Redesigning a minibinder against a Hymenobacter STAS domain protein

The target is a STAS domain-containing protein from Hymenobacter.

Target sequence: MNKPLTIHAGGHRGCLGLSLRGSCTTPADVAQLEQATRRLLASHPTRLWVDCQQLLEVSASGQRTLLRTESLARAAGVVCYWCGLSAHVLSQLATSGLQQLLQLRSAAEFEGPRYILPE

Starting binder: SKEEDKKEAKRLRKEAEKLYDELLEAMDKFKDKNDKKQIEEIKKNGGLKIIKRIVELIKKLEQ

Predicted starting complex, target first:
């Protein structure tokens, strides 16, 4: 059973964060992530920190959306860090090799706003 | 030199941006198929070559 994606966003100029929780598998999940990403990028940050500790599952469309997030950030001159991806999600990305295109960090390396992180 | 390095980095970043767009467009073509088939079709239709080139560009940019 797939938990619907929820996204907590926060931060300040220069350093913004997203915390992804649940699954990125349905069209609604995909749209939510893209919308959140575009909203944050519109404030012209220097870095975007994406907490993935509770990201449980990504479909092929979800994988595309993660790549699109990375691409949108790069086009805007924003450095995007993907923190704490699970072994399961990493293995899903590895079937296509897409994990190689993401700037991966451990959960502990997250430098975004800590108040958005899961309990 | 610093100037030559900056010009090369700009060139590599522009190539990477174009390749990201190509990969995303290719992935979008198969969005109506199930997950396994989407991944298979991306691989068959040049996705692996695009990914490999982006990885090469990222490595050069990190040097």
């Amino acid at each position: 059973m797939n938990k619907p994606l929820t996204i907590h966003a926060g931060g300040h100029r220069g350093c913004l964060g997203l915390s992804l929780r649940g699954s990125c598998t349905t069209p609604a999940d995909v749209a939510q992530l893209e919308q959140a990403t575009r909203r944050l990028l519109a404030s012209h940050p220097t870095r975007l920190w994406v907490d993935c500790q509770q990201l449980l599952e990504v479909s092929a469309s979800g994988q595309r959306t993660l790549l699109r997030t990375e691409s949108l950030a790069r086009a805007a001159g924003v450095v995007c860090y993907w923190c704490g991806l699970s072994a399961h999600v990493l293995s899903q990305l590895a079937t296509s090799g897409l994990q190689q295109l993401l700037q991966l960090r451990s959960a502990a390396e997250f430098e975004g706003p800590r108040y958005i992180l899961p309990e | 030199s610093k100037e030559e390095d900056k010009k090369e980095a700009k060139r590599l970043r522009k190539e990477a941006e174009k390749l990201y767009d190509e990969l995303l467009e290719a992935m979008d073509k198969f969005k109506d198929k199930n997950d396994k088939k989407q991944i298979e079709e991306i691989k068959k239709n040049g996705g692996l070559k695009i990914i490999k080139r982006i990885v090469e560009l990222i490595k050069k940019l990190e040097q």

Every structure and binding outcome here is a prediction, and none has been checked by experiment.

1. If Q38I/I51S is engineered into this binder, the target is predicted to find it a far looser partner. In the starting design, our first parent, Q38 on helix 2 rests against target A60, and I51 on helix 3 against target L101. The variant cannot be placed on the target reliably. A small polar serine is a plausible mismatch for a leucine neighbor, but the two changes arrive together and neither can take the blame alone.

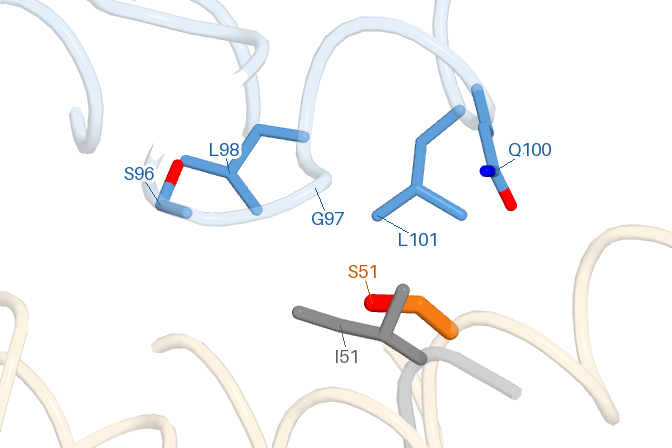
The I51S change near target S96, G97, L98, Q100 and L101, with the old side chain in gray, the new one in orange and target residues in blue. The close-ups each come from a single predicted structure, whose polar contacts are dashed; some don't hold up in repeat predictions, and the text doesn't count them.

2. The summary for D35I is a large predicted setback. Binder D35, on helix 2, touches target S59 and A60 and hydrogen bonds to the A60 backbone. Aspartate suits the start of a helix, where backbone NH groups lack partners. An isoleucine side chain cannot accept such a bond, which may be why the variant finds no dependable binding position.

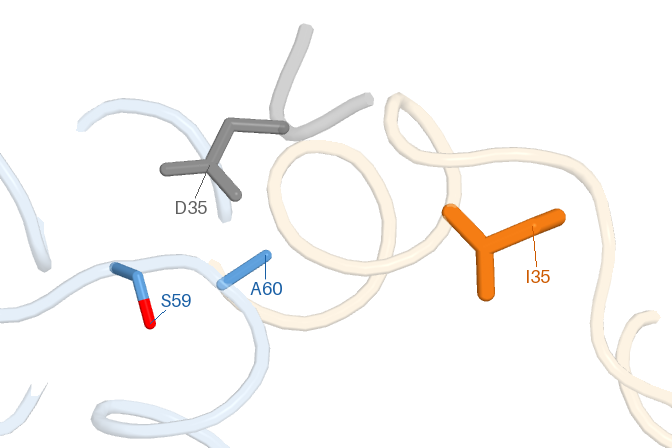
D35I beside target S59 and A60, with the variant laid onto the parent's pose.

3. Within the binder, the I39F change decreases predicted affinity for the target. I39 on helix 2 fits against target A60 and S96, whereas phenylalanine holds no lasting contact. Binder Q38 also leaves target A60, while binder L24 loses its backbone hydrogen bond to target R64 and binder D28 its packing there. The ring is probably too bulky for this spot.

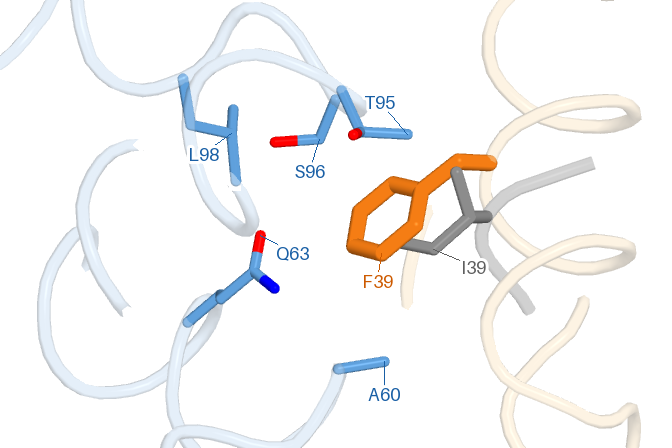
I39F with target A60, Q63, T95, S96 and L98.

4. With Q38F on the binder, modelled affinity falls relative to the parent. Phenylalanine touches target A60 just as glutamine does, and binder I39 even gains a contact with target T95. The contacts do not explain the decline.

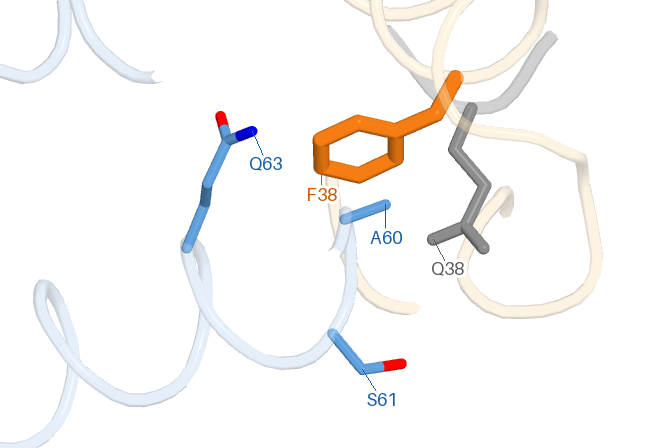
Q38F with target A60, S61 and Q63.

5. Given M27E, the variant is expected to fall short of the parent in binding the target. M27 on helix 1 lies against target R64 and L98. Glutamate might seem a natural partner for the arginine, but it makes no consistent contact, and the binder docks differently. The site seems to prefer a flexible nonpolar side chain to a charge that is costly to bury.

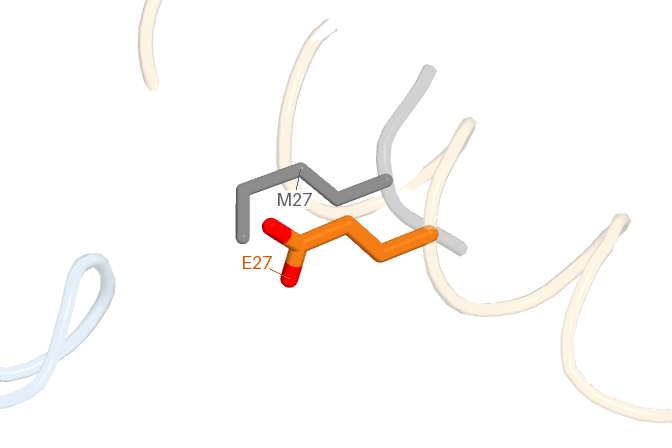
M27E, with the parent laid onto the new pose and no target residue close enough to draw.

6. If D35M/V55Q is built in, the target is expected to find the binder a much weaker partner. No reliable pose emerges. Methionine cannot reproduce the hydrogen bond from binder D35 to the target A60 backbone, echoing step 2, and glutamine puts a longer, polar side chain where V55 on helix 3 meets target Q100. Either change could be responsible, or both.

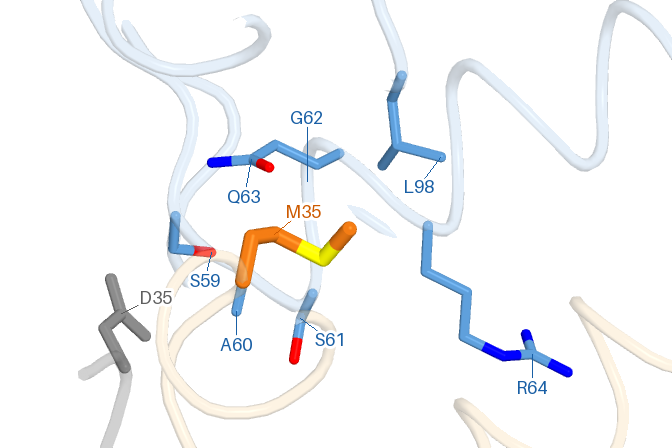
D35M near target S59 through R64 and L98, with the variant laid onto the parent's pose.

7. For I51F, the prediction is a major setback. The parent's isoleucine sits against target L101, but with phenylalanine there is no convincing docked structure. Both residues are hydrophobic, so the likely problem is size and shape, as at binder position 39.

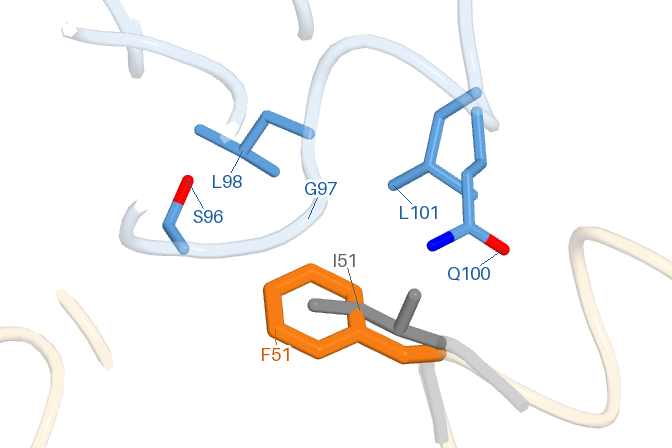
I51F with target S96, G97, L98, Q100 and L101.

8. The A16L change increases the binder's computed affinity for the target. Alanine at this helix 1 position has no stable contact, while the longer leucine just grazes target R74. It may extend the nonpolar edge of the interface or steady the binder's own helices, though so light a touch is thin evidence. A16L is carried forward in the new parent.

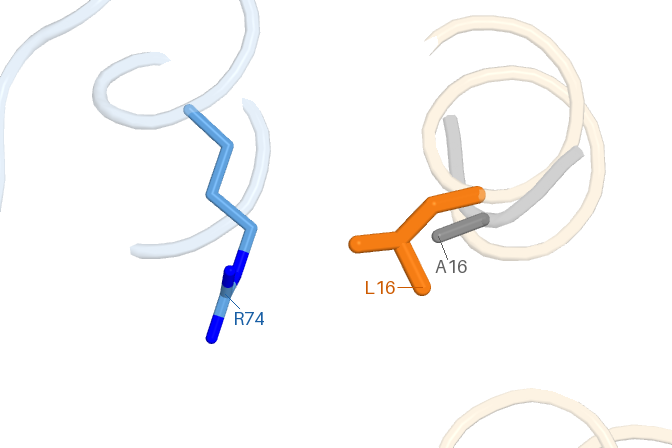
A16L beside target R74.

9. With V55N on the binder, predicted affinity drops far below the parent's. Valine packs against target Q100, whereas asparagine only brushes Q100 and L101. Binder Y20 also loses a hydrogen bond that it makes to the target L101 backbone in the current parent. A compact nonpolar residue at position 55 may keep this whole corner seated, which would also fit step 6.

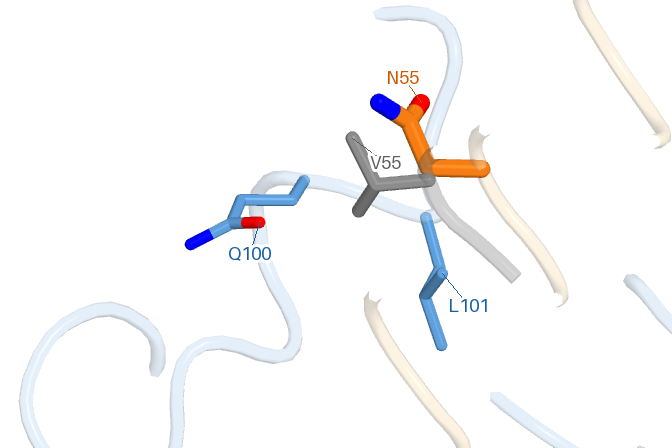
V55N with target Q100 and L101.

10. Given I51L, the variant is expected to bind less well than the parent. Leucine keeps the contact with target L101 and adds one with G97, so the contacts alone do not account for the loss. Together with the phenylalanine result, this suggests that isoleucine's particular branched shape matters here.

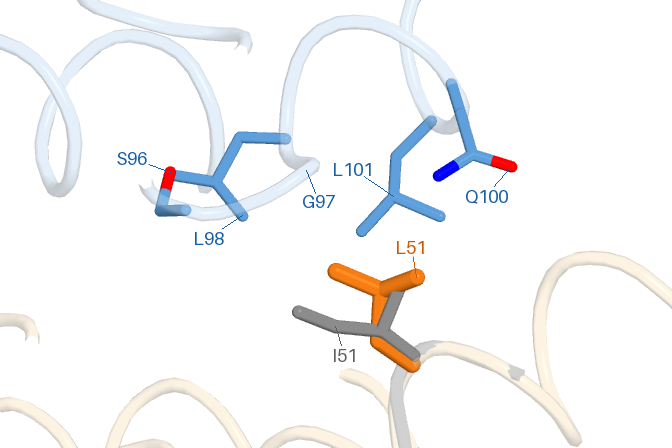
I51L with target S96, G97, L98, Q100 and L101.

11. If L57I is introduced, the target is predicted to find the binder a tighter partner. Neither residue at this helix 3 position holds a contact with the target. Elsewhere, binder M27 loses its packing with target L98, and binder I58 with target R74. The contacts offer no reason for the gain, which might come from within the helical bundle. L57I joins A16L in the parent.

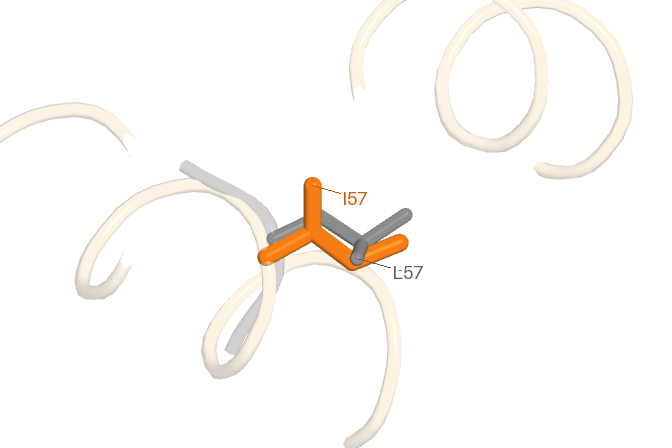
L57I, with no target residue close enough to draw.

12. L23K amounts to a large setback in predicted binding. Lysine at this helix 1 position still touches target L67, as leucine does, but binder Y20 loses its packing with target E70 and L101 and its hydrogen bond to the L101 backbone. New contacts from binder M27, K43 and I51 to target Q63, T95 and G97, respectively, do not compensate. A charge beside the target's leucines probably unsettles the fit.

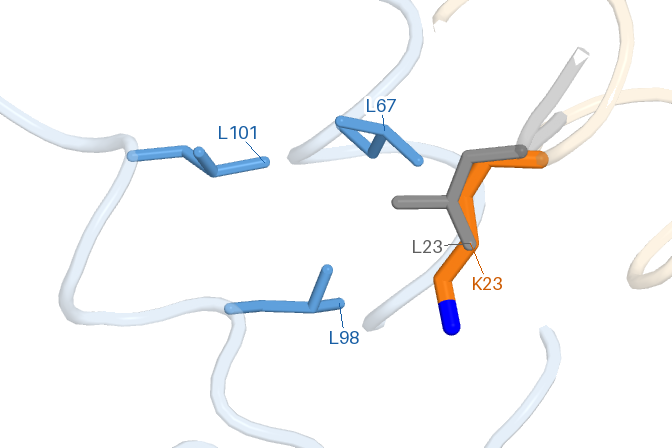
L23K with target L67, L98 and L101.

13. Within the binder, A26L/I42T raises modelled affinity for the target. Neither position 26 on helix 1 nor position 42 on helix 2 has a persistent target contact, before or after. Binder I51 picks up target G97, while binder D28 gives up its salt bridge to target R64. The pair may adjust how the helices sit together, but their separate effects are unknown. Both are carried forward.

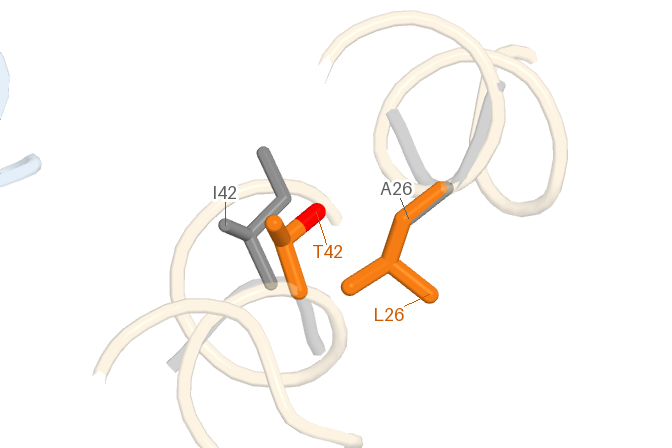
A26L/I42T, with no target residue close enough to draw.

14. With I54V on the binder, computed affinity roughly matches the parent's. The smaller valine on helix 3 still reaches target L101, and binder M27 and I39 regain contacts with target L98 and A60, respectively. The position seems able to spare one carbon, but with no clear gain the parent keeps I54.

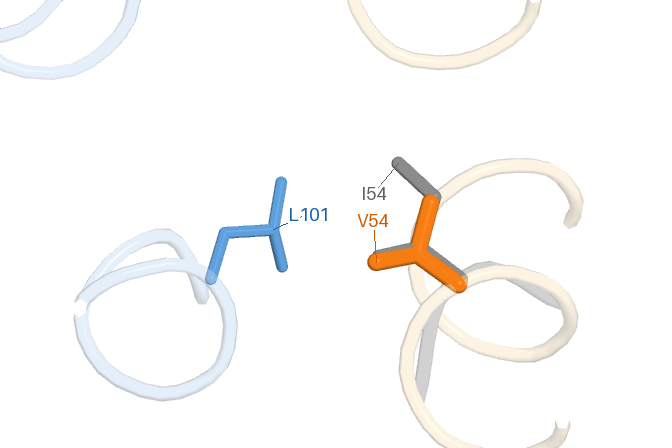
I54V beside target L101.

15. Given K43R/I51L, the variant is expected to trail the parent in binding. On helix 2, K43 hydrogen bonds to the backbone of target T95, and arginine moves that bond to S96. Leucine at binder position 51 keeps the contacts with target G97 and L101. Binder D28 recovers its salt bridge, and binder I39 and I58 pack against target A60 and R74, but binder L24 loses its backbone hydrogen bond to target R64. Since I51L alone is unfavorable in step 10, it may contribute here, and the effect of K43R remains open.

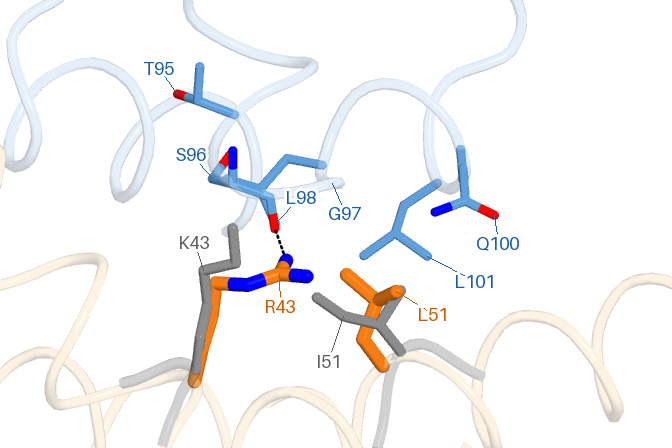
K43R/I51L with target T95, S96, G97, L98, Q100 and L101.

16. If L24V/I58T is engineered in, the target is predicted to find the binder a looser partner. On helix 1, valine keeps leucine's contacts with target R64, L67 and R68 but lacks the backbone hydrogen bond to R64. On helix 3, threonine loses isoleucine's faint touch on target R74 and Q100. Binder L16 leaves target R74, and binder D28 trades its packing on target R64 for a salt bridge. Another salt bridge, from binder D21 to target R68, and a contact from binder M27 to target L98 do not rescue the variant. Both new residues favor helices less than those they replace, which may matter, but neither is tested alone.

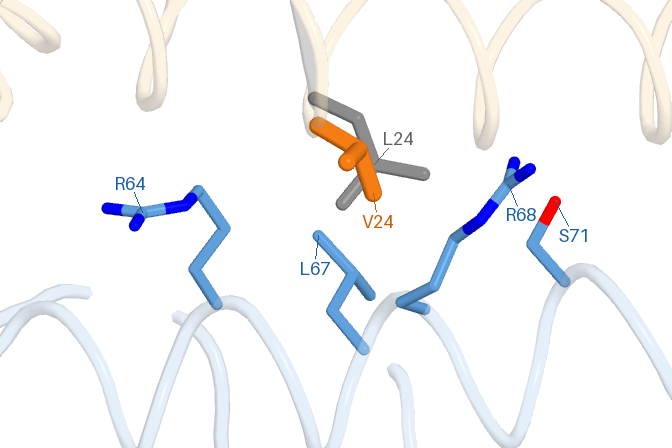
L24V with target R64, L67, R68 and S71.

17. The summary for E17D/Y20F is an essentially neutral change in predicted binding. On helix 1, the shorter aspartate only skims target A75, where glutamate packs against it. Phenylalanine keeps tyrosine's contacts with target L67, E70, S71 and R74, but loses L101 and the hydrogen bonds to R74 and the L101 backbone. Binder M27 and I39 regain target L98 and A60. The ring may do most of the work at position 20, or gains may offset losses. The parent stays as it is.

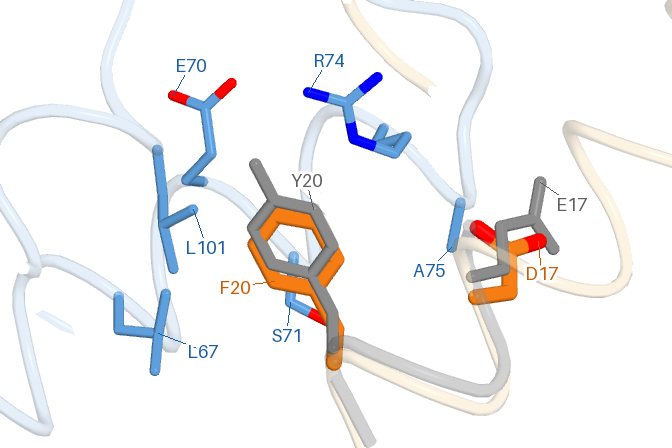
E17D/Y20F with target L67, E70, S71, R74, A75 and L101.

The best design is the one from step 13, which carries A16L/A26L/I42T/L57I. It is predicted to bind far better than the starting design, and its interface is modelled with confidence.

Final binder: SKEEDKKEAKRLRKELEKLYDELLELMDKFKDKNDKKQIEETKKNGGLKIIKRIVEIIKKLEQ

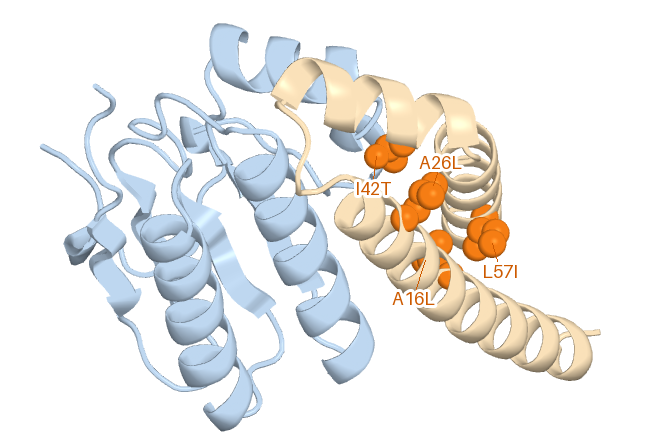
The whole final complex, with the target in pale blue, the binder in pale orange and the side chains of A16L/A26L/I42T/L57I as orange spheres.

So what does this target want from a binder? The predictions favor well-fitted nonpolar side chains over target L67 and L101 and along the stems of R64, R68 and R74. Binder helix 1 supplies an aromatic ring at position 20, leucines at 23 and 24, and methionine at 27, with L16 at the edge. Helix 3 covers target G97, Q100 and L101, favoring isoleucine at binder position 51, isoleucine or valine at 54, and valine at 55. Helix 2 adds hydrogen bonds to the target backbone through D35 and K43, with the stronger evidence for D35, while Q38 and I39 provide packing.

The predictions argue against phenylalanine at binder positions 38, 39 and 51, lysine at 23, glutamate at 27, a polar amide at 55 and a nonpolar replacement for D35. Added contacts and salt bridges do not by themselves mean better predicted binding. The favored route keeps the central contact residues and tunes positions at the rim or away from the interface, where all the retained changes lie.